# Side-chain substitutions in a minibinder against a DMP19 family protein

The starting design was a helical minibinder of 69 residues, directed at a DMP19 family protein from Actinomycetes.

Target sequence: MDIWQLYGAYASPESRRPLSDEQRQLLAVCDLRQEVNSGGFDSYLRFWGADTASDALAIVGGALGEPWRQVLVEALGIFGTANPSTADERADVLNGAAEADDVLGLLDDRFFELENSHDADVALGQLAETLSPWPGSHTASPKRRFWGRKSD

Starting design: QDVFEFFIKMYIKIQKLLRKKSKKIRKKYSKKFRKFKFILKELSKNSGNEFRIDELPYEMRKVLKELKQ

The predicted pose of the binder on its target:
Amino acid sequence: MDIWQLYGAYASPESRRPLSDEQRQLLAVCDLRQEVNSGGFDSYLRFWGADTASDALAIVGGALGEPWRQVLVEALGIFGTANPSTADERADVLNGAAEADDVLGLLDDRFFELENSHDADVALGQLAETLSPWPGSHTASPKRRFWGRKSD
Amino acid sequence: QDVFEFFIKMYIKIQKLLRKKSKKIRKKYSKKFRKFKFILKELSKNSGNEFRIDELPYEMRKVLKELKQ
Repeated sequence: MDIWQLYGAYASPESRRPLSDEQRQLLAVCDLRQEVNSGGFDSYLRFWGADTASDALAIVGGALGEPWRQVLVEALGIFGTANPSTADERADVLNGAAEADDVLGLLDDRFFELENSHDADVALGQLAETLSPWPGSHTASPKRRFWGRKSD
Repeated sequence: QDVFEFFIKMYIKIQKLLRKKSKKIRKKYSKKFRKFKFILKELSKNSGNEFRIDELPYEMRKVLKELKQ
């Protein structure tokens, strides 16, 4: 499954409403990857990407490995015990933390190394296939997988 | 909302390209894309009507063209 084509179909929070917890968690890893690869952890924490950080944290270790989970844990550690819940609150903490840029820069380097040493697109695409079906544009009702078996 | 989905599709393309670039190039263009995200965040506080979609895509398409070289 093409993970970025799937992600594009569920880019908005509203489009994710019919999804299972694991499907939302998978897309939260895509939020993380898209935001960090395009603008670094500063972008991820400062903008809307980290709104799904708890979901990403729940699945990224199992999906991609513990080094991926640890980088995310360390990035979120910038907030200490404050636990800012909104992008504006996260931005305020980052603006007040003079050393944050250096810490996040090192974490960006670690994230880039993980992306270069691991085919996360393939790994997440395979995981997404096991989480089928995805409620889509076919006007089909969202179906729950309640019998463990899928037919065409 | 349609503005948000447009920028997400553009950022999918951008991050695919940047992952293949050197650290120096990634950091250079990451700063540019952070500026675009900041503009989007400020405009989206009231859901889209305040932003002209055609003004920002030119700058983003220009950067995408540079990255393909």

The binder sat with two helices against the target. Helix 1 laid I8 and I12 on a patch formed by target W4, Y7, A11 and W48. Helix 2 crossed target G39 and F47, and its K23, R34, K37 and K41 formed salt bridges with target D109, D42, E35 and D88, respectively. All structures and effects described here were computed, with none measured in the laboratory.

Each trial modified the running best, initially the starting design, and was compared with it. Substitutions always refer to the binder.

## Trial 1: I8->E

With I8->E in helix 1, the design was predicted to bind much more weakly. The isoleucine had rested against target A11 and W48, whereas the variant could not be placed reliably. Burying a carboxylate against these nonpolar side chains probably cost too much in lost hydration.

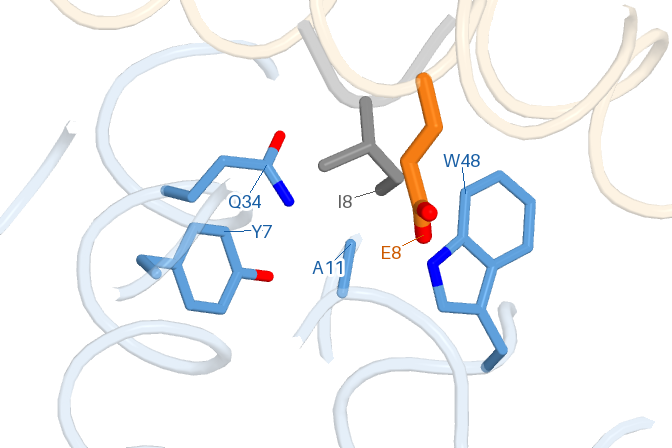
I8->E overlaid on the earlier pose near target Y7, A11, Q34 and W48, with the old side chain gray, the new one orange and target residues blue. The close-ups each come from a single predicted structure, whose polar contacts are dashed; the discussion ignores those that don't recur across predictions.

## Trial 2: S30->A

S30->A, in helix 2, was predicted to destabilize the complex greatly. The serine had touched target G39, and no dependable binding mode emerged for alanine. Trimming an already small side chain may have left too little contact, although that hardly explains so large an effect.

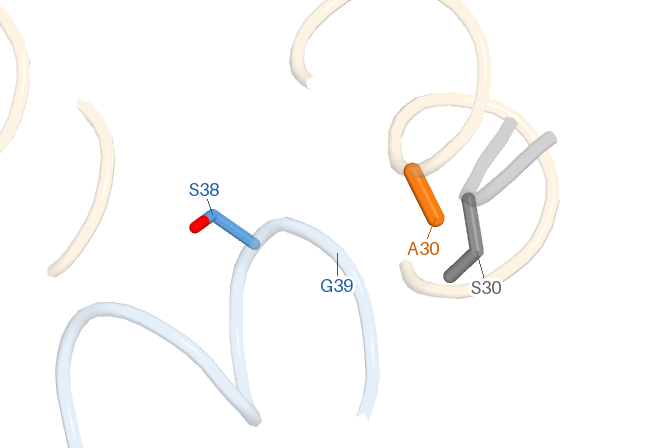
S30->A beside target S38 and G39.

## Trial 3: Q15->M

The Q15->M variant was predicted to bind far more weakly. In helix 1, the glutamine had contacted target W4, Q34 and S38 and hydrogen-bonded to N37. Methionine has similar reach but lacks the amide, which may explain why the variant found no well-defined position.

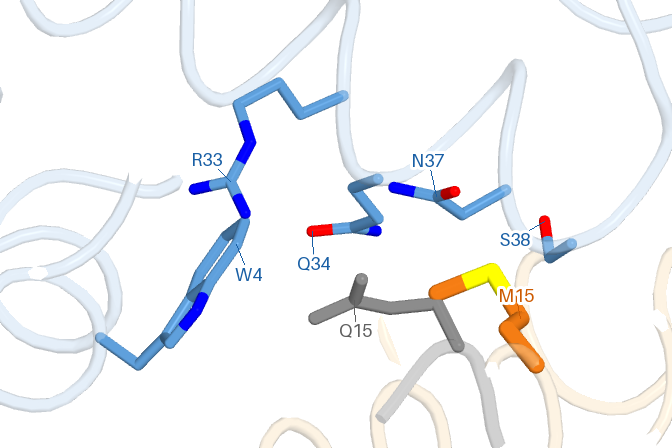
Q15->M among target W4, R33, Q34, N37 and S38.

## Trial 4: R26->H + K27->E

Together, R26->H + K27->E were predicted to destabilize the complex severely. In helix 2, R26 had lain against target F112, while K27 had no lasting partner. The variant's placement was uncertain. Shortening residue 26 or adding negative charge near an acidic surface could each have been responsible.

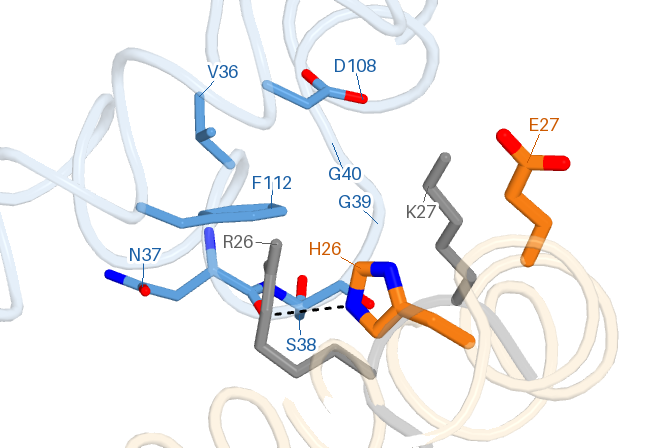
R26->H + K27->E near target N37, G39, D108 and F112.

## Trial 5: Y11->N

With Y11->N in helix 1, the design was predicted to bind more tightly. Tyrosine had simply leaned on target Q34; asparagine hydrogen-bonded to Q34 and E35 and touched S38. Binder F7 and I14 also reached target W48 and S38, respectively, although binder Q15 lost its hydrogen bond and K37 some packing. A compact amide apparently suited this polar spot and may have let the helix settle closer. The variant became the running best.

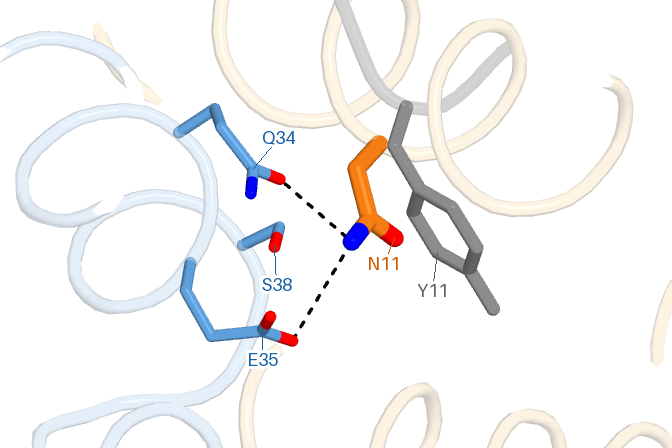
Y11->N beside target Q34, E35 and S38.

## Trial 6: F33->S + R34->Q

F33->S + R34->Q, both in helix 2, were predicted to destabilize the complex. Binder F33 had only grazed target S38, and serine hydrogen-bonded to that residue's backbone. Glutamine at binder position 34 kept the hydrogen bond to the target G39 backbone but gave up the salt bridge with D42 and contact with S43. The lost charge pair was a plausible cause, though neither substitution was tested alone.

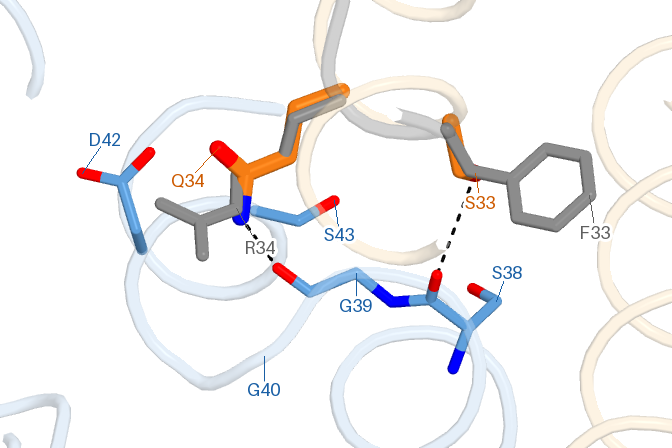
F33->S + R34->Q near target S38, G39, D42 and S43.

## Trial 7: I12->K

The I12->K variant was predicted to bind much more weakly. Isoleucine had nestled against target W4 and Y7, and with lysine no reliable arrangement was found. This aromatic patch probably favored a branched hydrocarbon over a flexible, charged side chain.

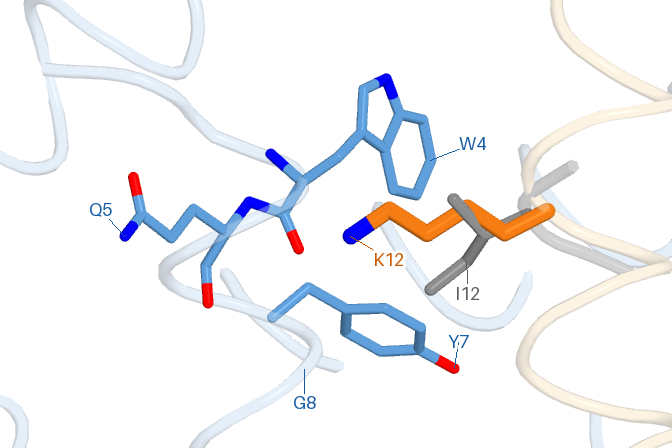
I12->K overlaid on the earlier pose near target W4, Q5, Y7 and G8.

## Trial 8: S30->F

S30->F was predicted to stabilize the complex. Where serine had touched only target G39, phenylalanine spread across N37, S38, G39 and G40. Glycines leave the backbone exposed, so a flat ring can lie close against them. Together with the alanine result, this suggested that the position rewarded surface coverage. Binder N11 also gained a hydrogen bond to target S38, while binder K27 lost a salt bridge it had by then formed with target D109. The substitution joined Y11->N in the running best.

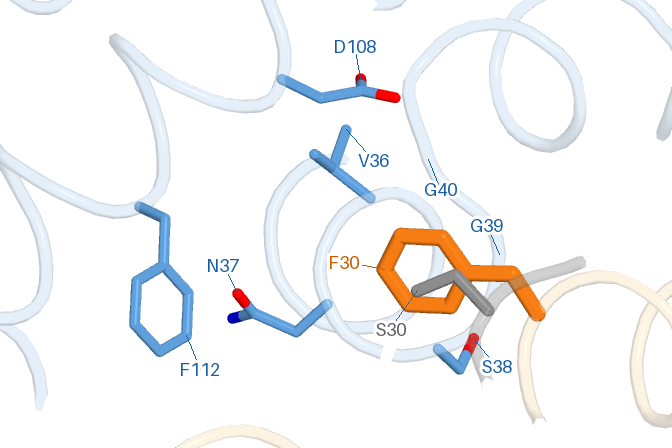
S30->F over target N37, S38, G39 and G40, with F112 nearby.

## Trial 9: Q15->V + K23->L

With Q15->V + K23->L, the design was predicted to bind more weakly. Valine stayed against target W4, Q34 and N37 but no longer reached S38. Leucine, in helix 2, touched target D109 and F112 but could not replace the lysine's salt bridge with D109. Both substitutions put hydrocarbon beside polar groups, and either may have contributed.

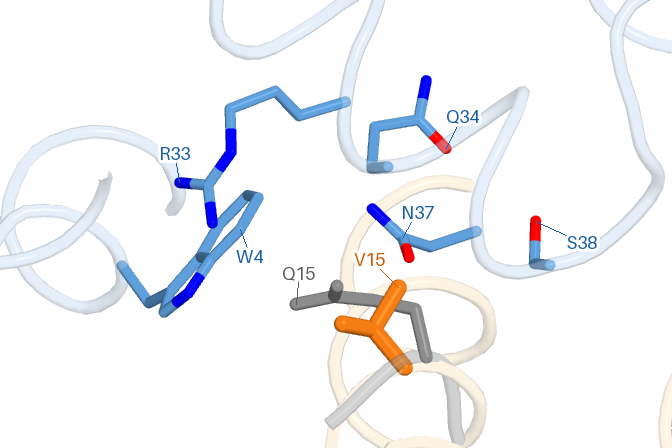
Q15->V among target W4, R33, Q34, N37 and S38.

## Trial 10: I12->V + K23->N

I12->V + K23->N left predicted binding about the same. Valine preserved the contacts with target W4 and Y7, while asparagine traded the salt bridge with target D109 for contact with F112. Binder F7 gained packing against target E35, F47 and W48, perhaps offsetting the losses. The running best was unchanged.

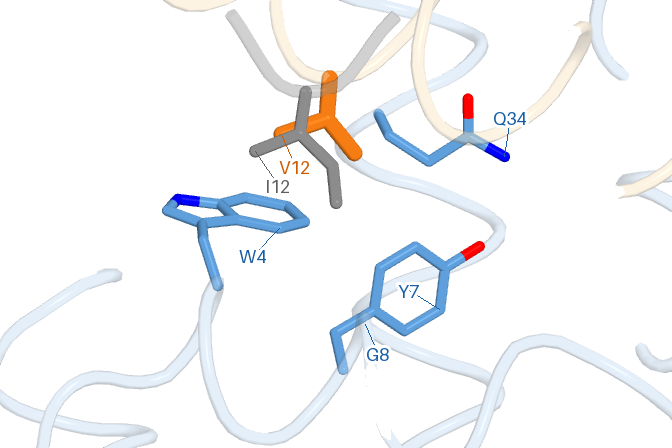
I12->V beside target W4, Y7, G8 and Q34.

## Trial 11: K37->T

K37->T, in helix 2, was predicted to destabilize the complex sharply. The lysine had lain along target F47, formed a salt bridge with E35 and hydrogen-bonded to S38 and S43. Short, uncharged threonine was unlikely to sustain that network, and the variant had no convincing docked position.

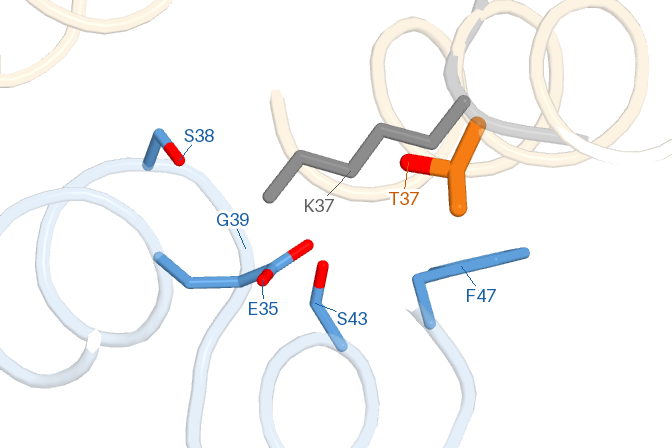
K37->T overlaid on the earlier pose near target E35, S38, S43 and F47.

## Trial 12: F33->Y

The F33->Y variant was predicted to bind more weakly. Phenylalanine had touched target S38; tyrosine additionally contacted G39 and S43 and hydrogen-bonded to E35. These added contacts did not explain the result. The hydroxyl may have been costly to bury, or may have disturbed the site already served by binder K37.

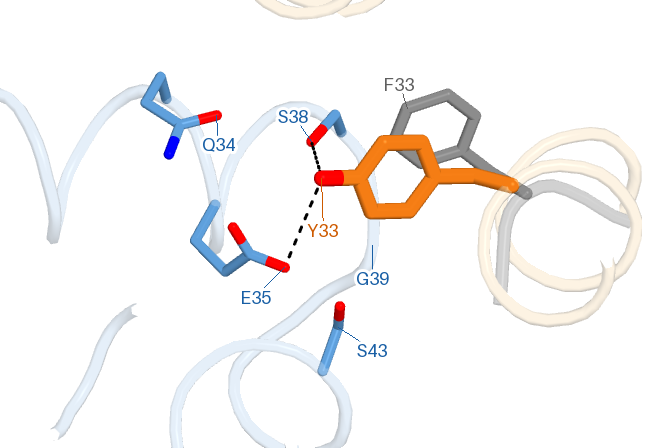
F33->Y among target E35, S38, G39 and S43.

## Trial 13: I12->L + K68->E

With I12->L + K68->E, the design was predicted to bind more tightly. Leucine retained the contacts with target W4 and Y7, and position 68, in helix 3, had no persistent target contact before or after. Binder F4 gained contact with target S12 and P13, and binder F7 with target E35, while binder N11 and Q15 gave up some interactions around target S38. Leucine may have reseated helix 1, but an indirect effect of the charge reversal could not be excluded. Both substitutions entered the running best.

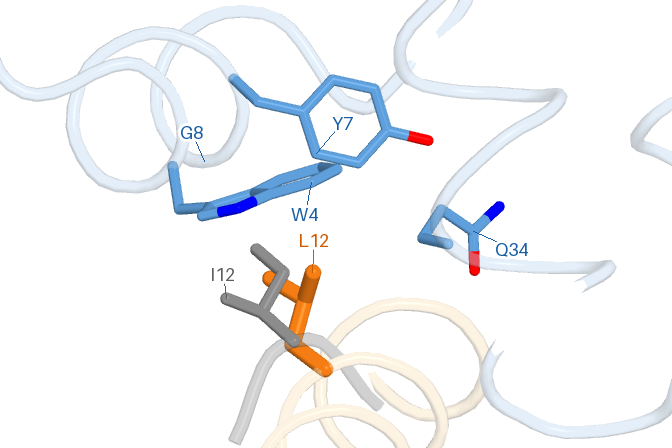
I12->L beside target W4, Y7, G8 and Q34.

## Trial 14: K23->N

On its own, K23->N was predicted to destabilize the complex. Asparagine hydrogen-bonded to target D109 and touched F112, but the lysine's salt bridge was gone, and a new one from binder K27 to D109 apparently did not compensate. A positive charge seemed preferable here, although the same substitution had been tolerated alongside I12->V in an earlier background.

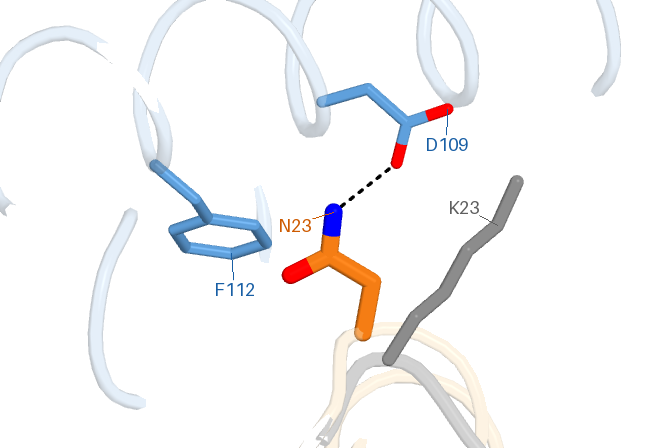
K23->N beside target D109 and F112.

## Trial 15: Q15->M

Applied to the current running best, Q15->M was predicted to bind more weakly. Methionine kept the contacts with target W4 and N37 but lacked the hydrogen bond to N37 that glutamine had by now regained. The penalty was milder than in trial 3, perhaps because the surrounding interface was more secure.

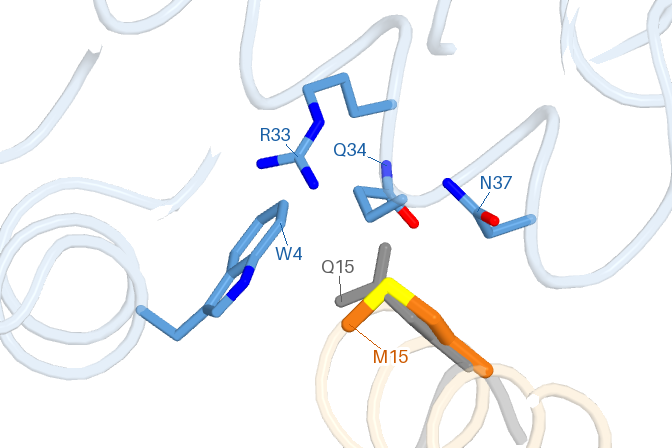
Q15->M near target W4, R33, Q34 and N37.

## Trial 16: K9->E

K9->E, in helix 1, made no appreciable difference to predicted binding. Lysine had lacked a steady partner, whereas glutamate touched target R145 and hydrogen-bonded to its backbone. Binder K13 and L64 also met target F146 and W147, respectively. This segment near the target's C-terminus may be too mobile to offer much anchorage, and the substitution was not retained.

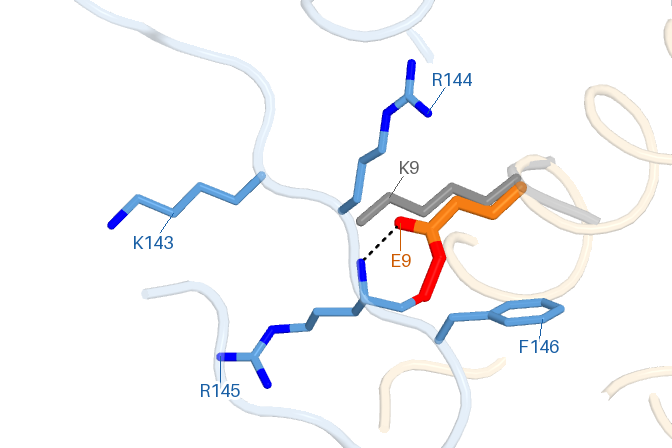
K9->E near target K143, R144, R145 and F146.

## Trial 17: F4->R + R26->K

F4->R + R26->K were predicted to leave the complex about as stable as before. In helix 1, arginine kept the phenylalanine's contacts with target P13 and W48 but lost those with A11 and S12. Lysine at position 26 still lay against target F112, and binder K27 gained a salt bridge with target D109. Gains and losses may have balanced, and the running best stood.

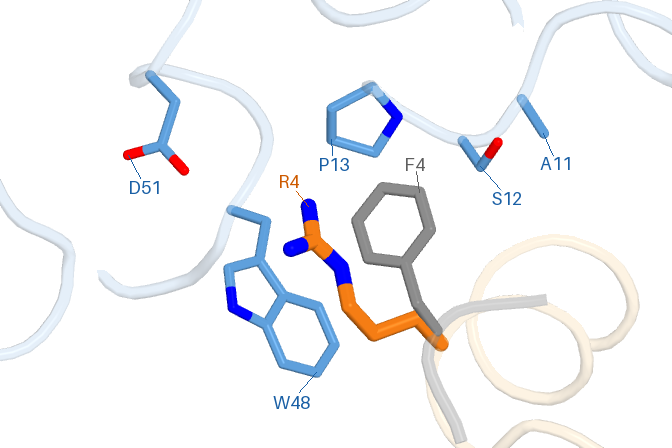
F4->R near target A11, S12, P13, W48 and D51.

## The best design and what the target favors

The best design came from trial 13 and carried Y11->N + I12->L + S30->F + K68->E. It had a confidently modelled interface and was predicted to bind far more tightly than the starting design.

Final design: QDVFEFFIKMNLKIQKLLRKKSKKIRKKYFKKFRKFKFILKELSKNSGNEFRIDELPYEMRKVLKELEQ

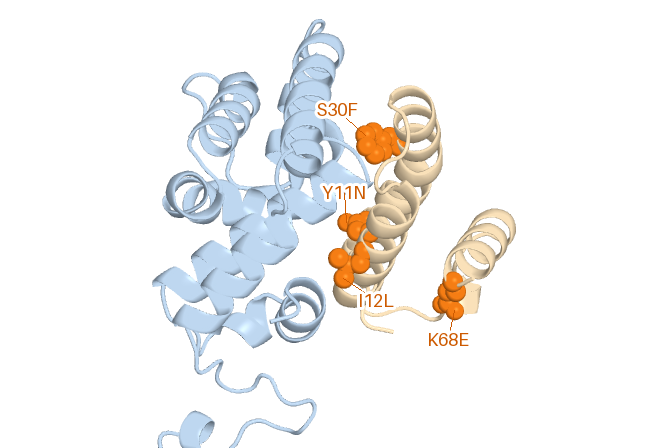
The final complex, with the target pale blue, the binder pale orange and side chains that differ from the start as orange spheres.

On helix 1, the predictions favored nonpolar side chains at binder positions 8 and 12, against target W4, Y7 and A11, with binder F4 and F7 covering target W48. Toward the polar stretch from target Q34 to S38, they favored amides: asparagine at binder position 11 and glutamine at 15.

On helix 2, they favored an aromatic ring at binder position 30, over the target's G39–G40 loop, and lysine at 37, reaching target E35, S38 and S43. The best design also kept positive charges at binder positions 23, 34 and 41, facing target D109, D42 and D88, and a long basic side chain at 26, against target F112.

The predictions argued against charge at binder positions 8 and 12, shorter side chains at 30 and 37, and loss of the amide at 15. Extra contacts alone were no assurance of tighter predicted binding, as tyrosine at 33 and glutamate at 9 showed.